The starting design is a 116-residue nanobody that sits with its CDR2 along a strand of its target, a Roadblock/LAMTOR2 domain-containing protein from Myxococcia.

Target sequence: MNSTARSPIRVTPLPRPGRRVAERRKQRSKGTGDAIELALSAAAQGSDLDVVLIADDYGMLVASSSTDLDLEMLAAITPIVSRGRAKATIKRNGEHRDLSVKSIKVLGETLHVAALGGQPSTRALGVMRSVTAARRILG

Starting nanobody: QLQLVESGGGLVQAGGSMRLSCAASGTLTIKWMGWHRQAPGKQRELVASIHGDIMLYDDSVKGRFTISRDNTKNTVYLQMNSLKVEDTAVYYCAAEVEDPNGDTYWGQGTQVTVSS

Predicted complex (target, then binder):
């Protein structure tokens, strides 16, 4: 079989194999995947955040708290926001919510931990709790 | 096969306000719409961009500029408040379409001049 080298469809500036790959990565729940998403959900709830997510440096979703938000675009912008190139605001329920992003290294890989909503101080706490969880669980 | 038509530029005093509009026409599905600007002697830079409920702003305009979009009209707006002389530039509407290449289409540009 020649590779289904119809691979031209895989050309992306941020290698975006599409939502299905992100979903498969998310749905490839090993014990680690379940643990990180539980920890992110606890952090989001404890700091009254709309969502906490982790993305890789290509902007691909790695894990998230439980949410009804479409995270593909949110994950994609985390590298831009983390580098200070832009400020992100998301409109939800008629309100504008700010996104905070902190970048960390885990096993040589850059990950972006992002949190949406809440108050600035509690959002920062939620981010730091999520960073701690990411290092423990994914490290 | 996307056309972007900008309107609303002109001359305004520092501290004043101005609203830019950009209407998109054509058959392509648009993902991001937004505004870039180019001041004399500088490179074109992002001002603000919107996709759905997500808005991105350059740090220099956050809090002063607001981007919004009417998807039923494929029109994006940039409300610019508290204008500074440093905001003087040609403002370009841009749209990124939903296709494998992520092509970007540009408007002709509209001059915004902020006088002190």
């Amino acid at each position: 079989m020649n590779s289904t080298a119809r691979s031209p469809i895989r050309v992306t500036p941020l290698p975006r194999p599409g939502r299905r790959v992100a979903e498969r990565r998310k749905q490839r729940s090993k014990g680690t995947g379940d643990a990180i998403e539980l920890a992110l959900s606890a952090a989001a709830q404890g700091s009254d955040l709309d969502v906490v997510l982790i993305a890789d440096d290509y902007g691909m979703l790695v894990a998230s708290s439980s949410t009804d938000l479409d995270l593909e675009m949110l994950a994609a912008i985390t590298p831009i926001v983390s580098r200070g190139r832009a400020k992100a605001t998301i409109k939800r329920n008629g309100e504008h919510r700010d996104l905070s992003v902190k970048s960390i290294k885990v096993l040589g890989e850059t990950l972006h931990v992002a949190a949406l909503g809440g108050q600035p101080s509690t959002r920062a706490l939620g981010v730091m709790r999520s960073v701690t969880a990411a290092r423990r669980i994914l490290g | 096969q996307l056309q972007l038509v900008e309107s609303g530029g002109g001359l305004v005093q520092a501290g004043g306000s101005m609203r830019l509009s950009c209407a998109a026409s054509g058959t392509l599905t648009i993902k991001w719409m937004g505004w870039h600007r180019q001041a004399p002697g500088k490179q074109r830079e992002l001002v603000a961009s919107i996709h759905g409920d997500i808005m991105l702003y350059d740090d220099s305009v956050k809090g002063r500029f607001t981007i919004s979009r009417d998807n039923t009209k494929n029109t994006v707006y940039l409300q610019m408040n508290s204008l500074k002389v440093e905001d003087t530039a040609v403002y370009y509407c841009a749209a990124e379409v939903e296709d494998p290449n992520g092509d970007t289409y540009w408007g002709q540009g509209t001059q915004v001049t902020v006088s002190s």

All structures and binding effects described here come from computation, not experiment. Residues are numbered sequentially along each chain, not by an antibody scheme.

The binder's Asp53, Met55 and Tyr57 form backbone-to-backbone hydrogen bonds with the target's Lys91, Thr89 and Lys87, respectively, like neighbouring strands in a sheet. Between them, binder Ile54 lies against target Met73, Leu74 and Ile90, and binder Leu56 against target Ile77 and Ala88. The binder's Trp32 and His51 help cover this hydrophobic patch, much of it on a helix. In the framework, Asp59 and Lys62 meet target Lys87, and Lys62 forms a salt bridge with target Asp98. This design is the first lead.

## Variant 1: Tyrosine at 56

The substitution is tyrosine in place of Leu56, the CDR2 residue resting against target Ile77 and Ala88. The variant is predicted to bind far worse than the starting design. No reliable bound arrangement emerges, so new contacts cannot be described. The larger, polar-tipped ring probably does not fit between the target's helix and strand.

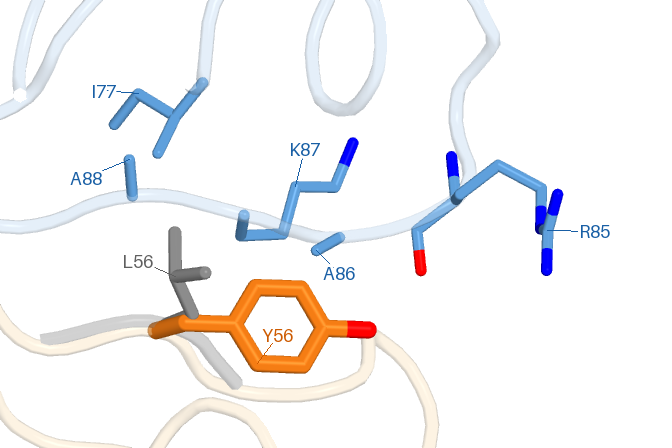
Tyrosine (orange) in place of Leu56 (gray), laid onto the earlier pose, with target Ile77 and Arg85 through Ala88 in blue. In every panel, a dashed line is a polar contact in that particular model; only those that persist from model to model count as bonds in the text.

## Variant 2: Serine at 32

In CDR1, serine goes in place of Trp32, which covers target Met73 and Ile77. Predicted binding is reduced. Serine makes no lasting contact with the target, and the binder shifts. A small polar side chain presumably cannot bury these hydrophobic residues as a broad indole ring does.

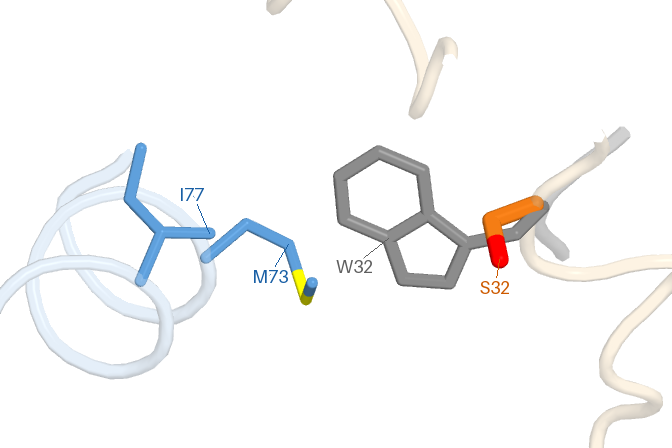
Serine in place of Trp32, with target Met73 and Ile77.

## Variant 3: Arginine at 52

This variant has arginine in place of Gly52, a CDR2 residue with no consistent target contact. It scores above the starting design and becomes the current lead. Arg52 forms a salt bridge with target Asp70. That bridge need not be the cause, since replacing flexible glycine may itself steady the backbone just before the paired strand.

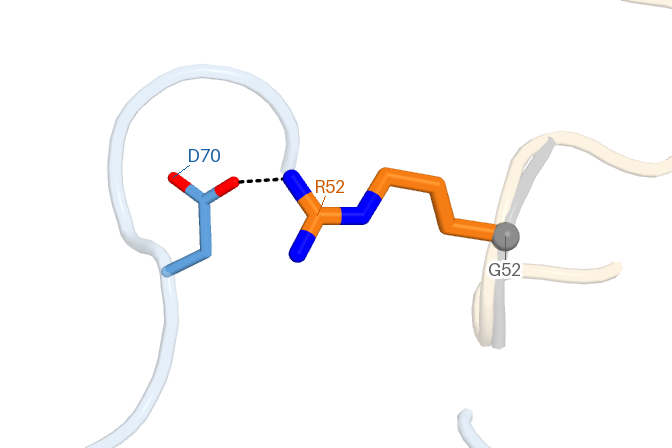
Arginine in place of Gly52, with the old binder laid onto the new pose beside target Asp70.

## Variant 4: Glutamine at 102

With Arg52 carried forward, CDR3 receives glutamine in place of Gly102, which only grazes target Arg6 and Arg16. Predicted binding is essentially unchanged, and the lead stands. Gln102 makes a backbone hydrogen bond to target Arg10. This contact is with the target's long N-terminal loop, where the cost of restraining a flexible segment may offset the gain.

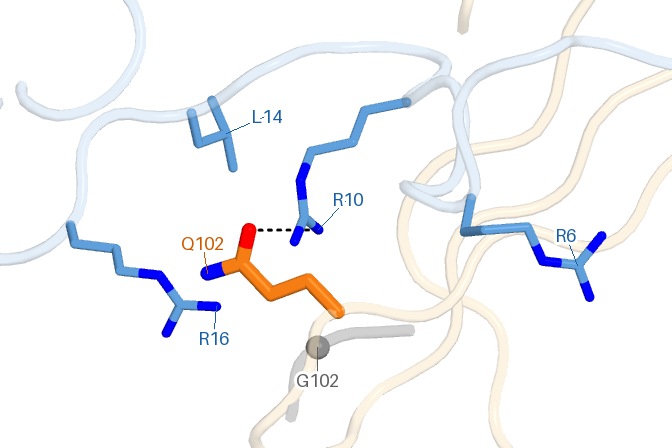
Glutamine in place of Gly102, with target Arg6, Arg10, Leu14 and Arg16.

## Variant 5: Serine at 57

Here serine stands in place of Tyr57, whose backbone pairs with target Lys87 at the end of CDR2. The variant scores below the current lead. The backbone bond survives, but elsewhere binder His36 loses contact with target Val11. The tyrosine ring may help support the binder's shape, although the local contacts do not explain the decline.

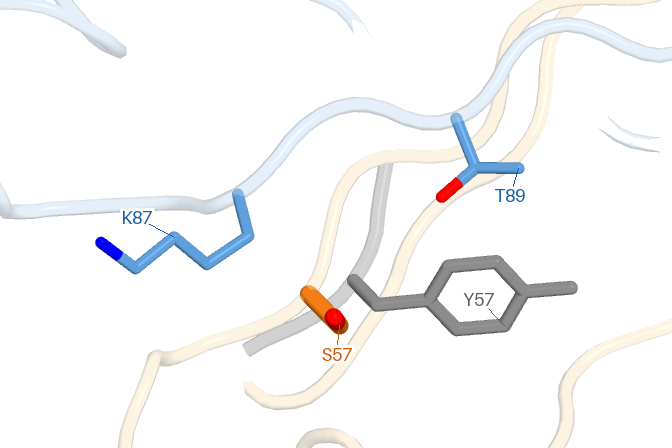
Serine in place of Tyr57, with target Lys87 and Thr89.

## Variant 6: Lysine at 52

Lysine in place of Arg52 alters the CDR2 side chain that pairs with target Asp70. The variant scores about level with the current lead, which keeps arginine. Lysine finds no stable partner, and the pose moves. Binder Glu96 and Gly102 gain contacts with target Arg10, while binder Trp32, His36 and Glu96 part from target Leu14, Val11 and Arg16, respectively. The Asp70 bridge thus appears dispensable, though the other changes blur the comparison.

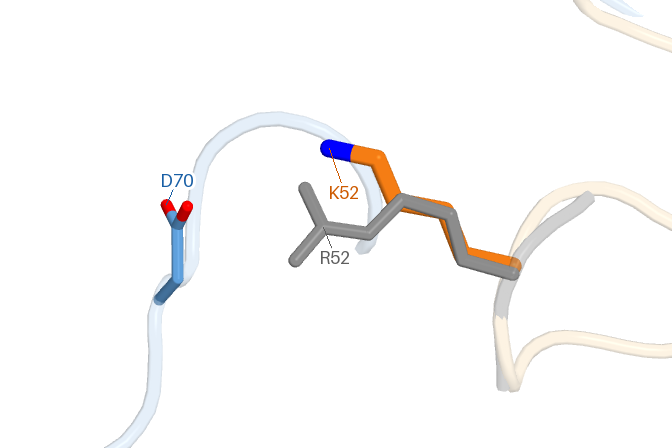
Lysine in place of Arg52, with target Asp70.

## Variant 7: Threonine at 55

Midway along the CDR2 strand, threonine goes in place of Met55, which lies against target Thr89 and bonds to its backbone. The modelled interface deteriorates sharply. The binder can no longer be placed with confidence. Threonine generally suits strands, so the likely problem is that its short, branched side chain cannot lie across the target as methionine does.

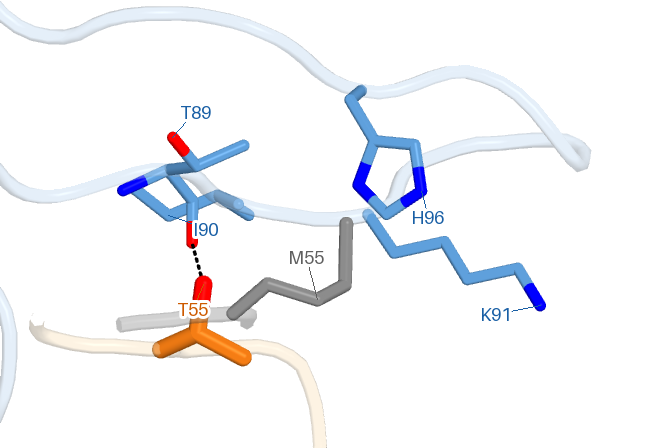
Threonine in place of Met55, with target Thr89, Ile90, Lys91 and His96.

## Variant 8: Lysine at 96

Lysine in place of Glu96 reverses the charge of a CDR3 residue that touches target Leu14 and forms a salt bridge with target Arg16. The substitution is expected to reduce affinity. Lysine keeps the Leu14 contact, but the bridge disappears and the binder repositions. A positive charge here is probably unwelcome beside the target's arginine-rich loop.

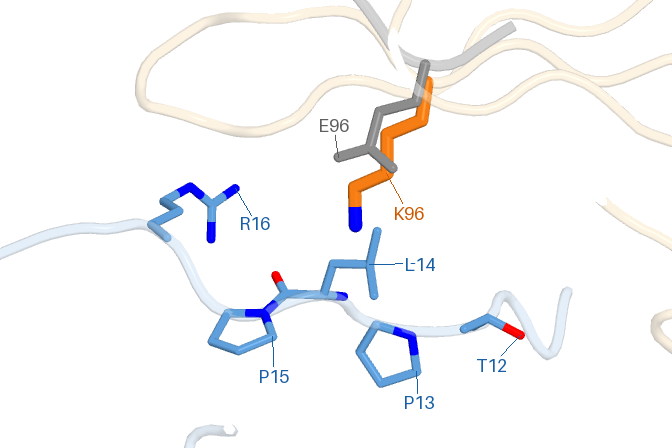
Lysine in place of Glu96, with target Thr12 through Arg16.

## Variant 9: Isoleucine at 104

Further along CDR3, isoleucine is put in place of Thr104, which just brushes target Ser3 and Ala5. This variant is predicted to bind worse than the current lead. Isoleucine settles against target Arg10, a new contact that does not account for the loss. More contact does not automatically make a better design.

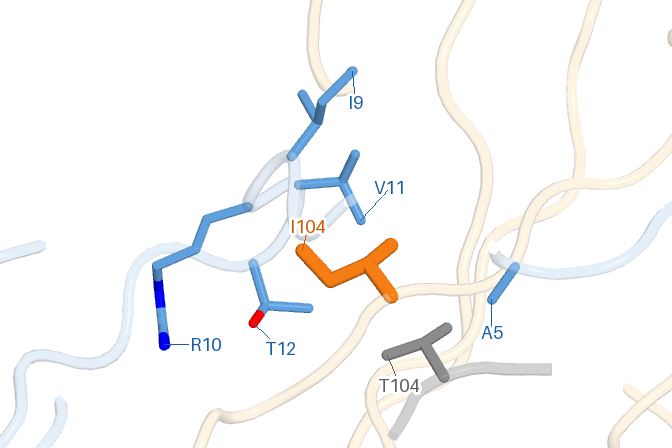
Isoleucine in place of Thr104, with target Ala5 and Ile9 through Thr12.

## Variant 10: Methionine at 32

This substitution is methionine in place of Trp32, which in the current lead spans target Leu14 and Pro15 in the loop and Met73 and Ile77 in the helix. Predicted binding is greatly reduced. Methionine holds none of these contacts, and the pose changes. Taken with the serine variant, this suggests that the site needs the breadth and rigidity of the ring, beyond mere hydrophobicity.

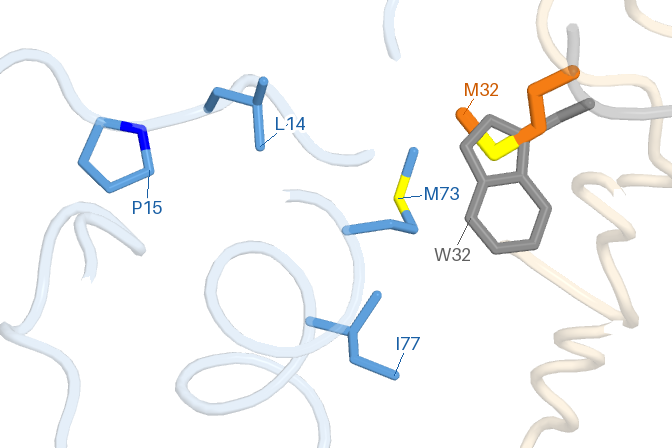
Methionine in place of Trp32, with target Leu14, Pro15, Met73 and Ile77.

## Variant 11: Methionine at 56

CDR2 now takes methionine in place of Leu56, which nestles among target Ile77, Ala86 and Ala88. The variant scores far below the current lead. Methionine keeps Ile77 and Ala88 but trades Ala86 for target Ile80. Binder Asp59 gains a backbone bond with target Arg85, while binder Glu96 loses its bridge to target Arg16. As with tyrosine, shape is the likely issue: compact, branched leucine seems to seat the binder better.

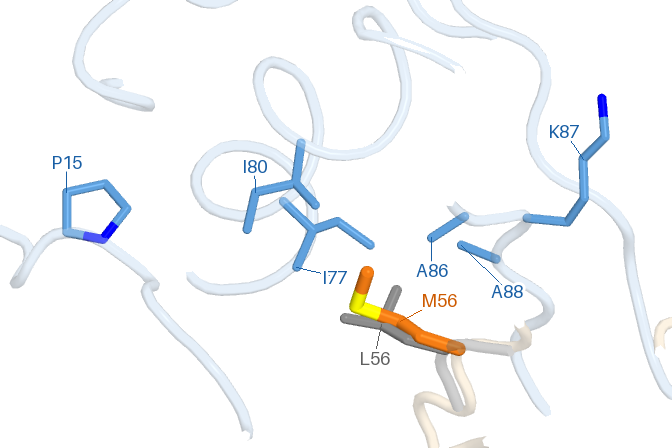
Methionine in place of Leu56, with target Pro15, Ile77, Ile80 and Ala86 through Ala88.

## Variant 12: Tryptophan at 55

Tryptophan in place of Met55 enlarges the CDR2 residue that meets target Thr89 through packing and backbone pairing. This is expected to reduce affinity severely. No dependable pose is found. Since both threonine and tryptophan fare badly, the position may need a slender, flexible side chain that lets the strands stay together.

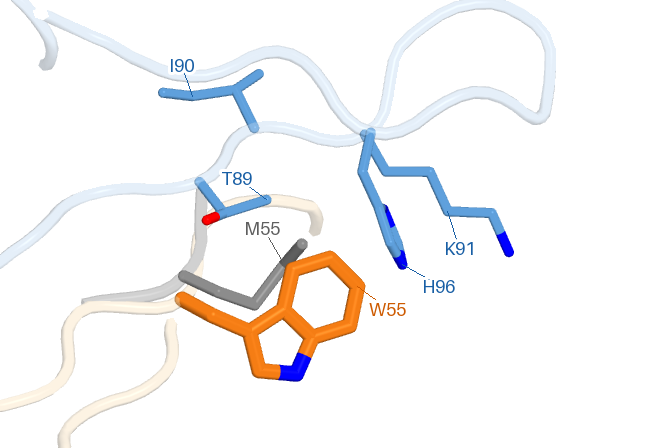
Tryptophan in place of Met55, with target Thr89, Ile90, Lys91 and His96.

## Variant 13: Valine at 52

Valine goes in place of Arg52, the CDR2 salt-bridge partner of target Asp70. Predicted binding is improved, making this the current lead. Valine has no persistent target contact, though binder Lys31 now reaches target Pro17. Arginine outranks glycine, lysine matches arginine, and valine does better still, so charge is unlikely to be what matters. A plausible reading is that a side chain here stiffens CDR2, with beta-branched valine especially suited to an extended backbone.

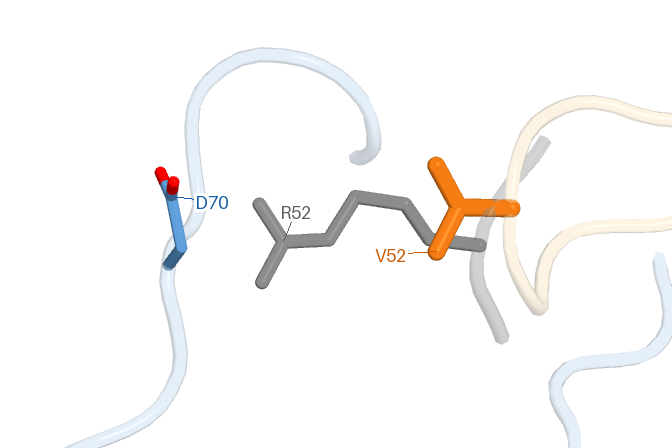
Valine in place of Arg52, with target Asp70.

## Variant 14: Isoleucine at 31

On the Val52 lead, CDR1 receives isoleucine in place of Lys31, which touches target Pro17. The modelled interface improves, and the variant becomes the current lead. Ile31 lies against target Arg16. Binder Leu56 gains contact with target Leu14, while binder Trp32 loses its packing against target Pro15. Removing a positive charge near Arg16, and offering a nonpolar surface to its aliphatic stem, probably helps the target loop settle.

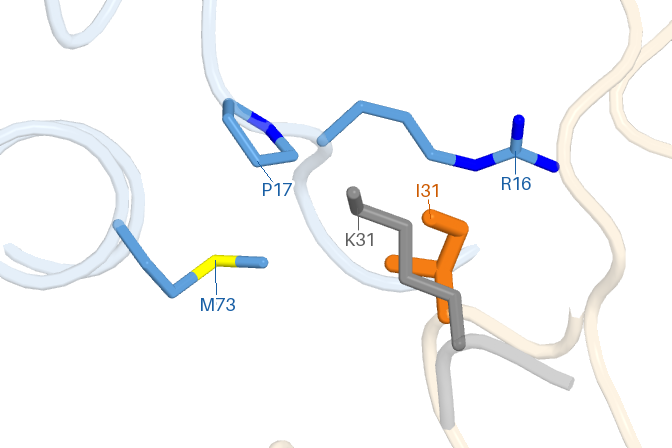
Isoleucine in place of Lys31, with target Arg16, Pro17 and Met73.

## Variant 15: Asparagine at 98

With Ile31 and Val52 retained, asparagine goes in place of Glu98, a CDR3 residue in marginal contact with target Arg16. Predicted binding stays about the same, and the substitution is not kept. Asparagine remains just as peripheral, suggesting that a negative charge contributes little at this spot.

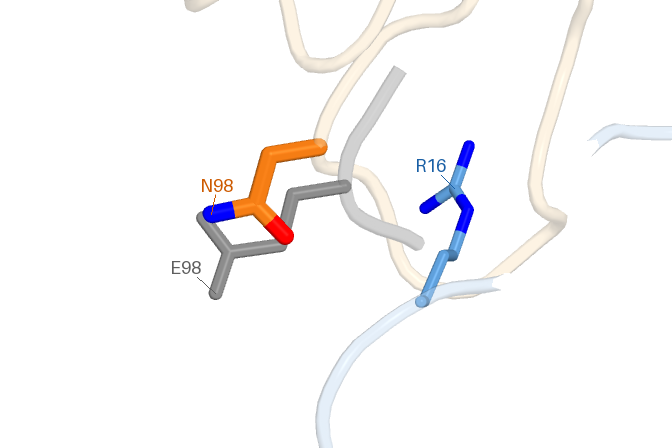
Asparagine in place of Glu98, with target Arg16.

## Variant 16: Tyrosine at 102

This variant has tyrosine in place of Gly102, which skims target Arg16 from CDR3. It scores roughly even with the current lead, so glycine stays. The ring rests against target Pro13 and Arg16, but binder Asp103 loses its packing and salt bridge with target Arg6. The gain and loss may cancel.

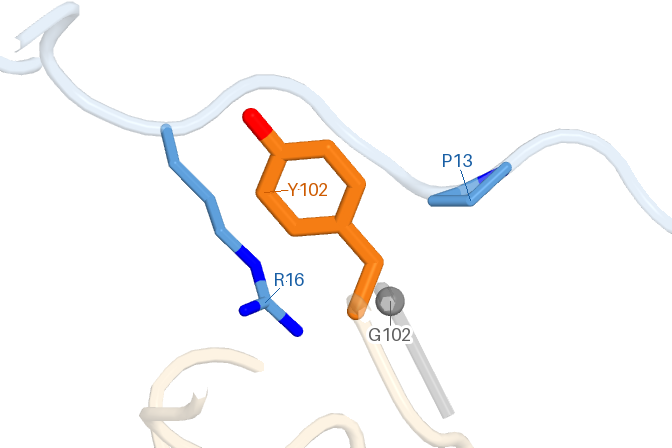
Tyrosine in place of Gly102, with target Pro13 and Arg16.

## Variant 17: Leucine at 33

Leucine in place of Met33 changes a CDR1 residue with no regular target contact. The substitution is expected to leave affinity much as it is, and is not carried forward. Leucine also stays clear of the target, while binder Asp103 loses its packing against target Arg6. Both hydrophobic side chains probably serve the nanobody's fold similarly.

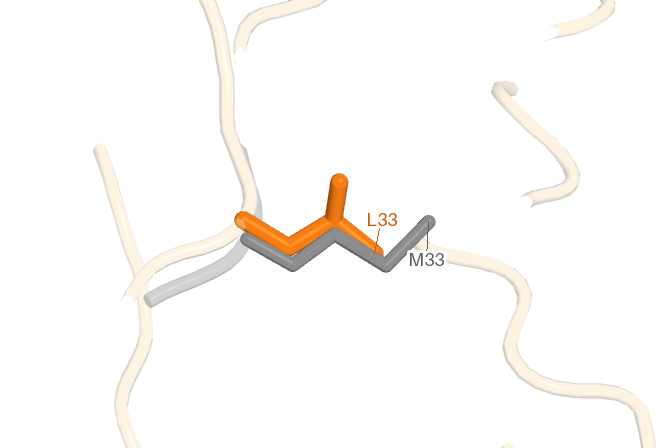
Leucine in place of Met33, with no target residue near enough to draw.

## Variant 18: Glutamine at 97

In CDR3, glutamine goes in place of Val97, whose backbone forms a hydrogen bond to target Arg16. The variant is predicted to bind about as well as the current lead, which is retained. The bond persists, and binder Ile31 picks up a contact with target Met73. The tolerance probably reflects an interaction made by the main chain.

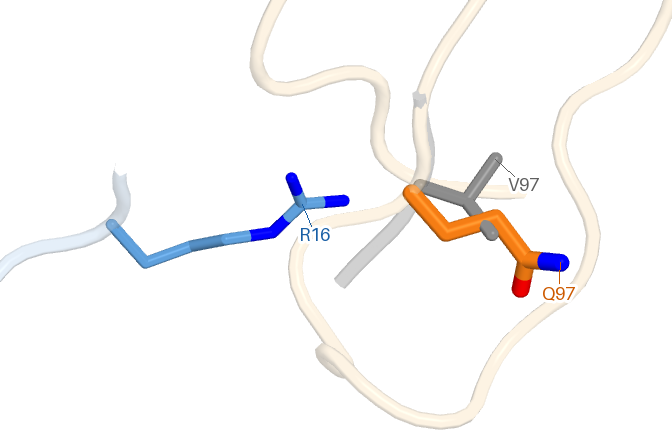
Glutamine in place of Val97, with target Arg16.

## What this target wants

The best design overall is variant 14, with isoleucine in place of Lys31 and valine in place of Gly52. It is predicted to bind far better than the starting design, and its interface is modelled with confidence.

Final nanobody: QLQLVESGGGLVQAGGSMRLSCAASGTLTIIWMGWHRQAPGKQRELVASIHVDIMLYDDSVKGRFTISRDNTKNTVYLQMNSLKVEDTAVYYCAAEVEDPNGDTYWGQGTQVTVSS

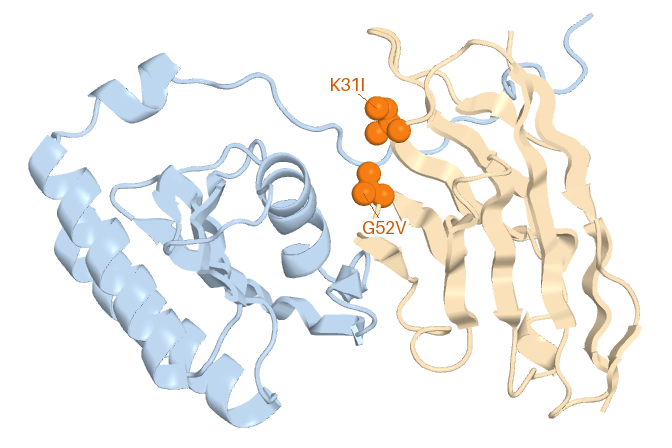
The final complex, with the target pale blue, the binder pale orange, and the binder's Ile31 and Val52 side chains as orange spheres.

The predictions favor a binder that pairs the backbone of positions 53, 55 and 57 with the target strand from Lys87 to Lys91 and covers the neighbouring hydrophobic helix. Among the side chains compared, this core prefers flexible methionine at 55, compact leucine at 56, tyrosine at 57 and a broad tryptophan ring at 32. Beside it, nonpolar branched residues do best: valine at 52, probably for shaping CDR2, and isoleucine at 31, against target Arg16.

The target's arginine-rich loop supplies a second surface. In the final model, binder Glu96 hydrogen-bonds to the backbone of target Leu14, the backbones of binder Val97 and Asp99 hold target Arg16, and binder Asp103 forms a salt bridge with target Arg6. Framework residues Arg44, Leu46 and Trp106 add packing along this loop. Binder positions 33, 97, 98 and 102 accept the substitutions tried without clear gain.

The predictions disfavor resizing or reshaping the core side chains, even with other hydrophobic residues, as well as lysine at binder positions 31 and 96 and isoleucine at 104. They reward a closely fitted core, with no added positive charge facing the target loop, more than extra contacts at the rim.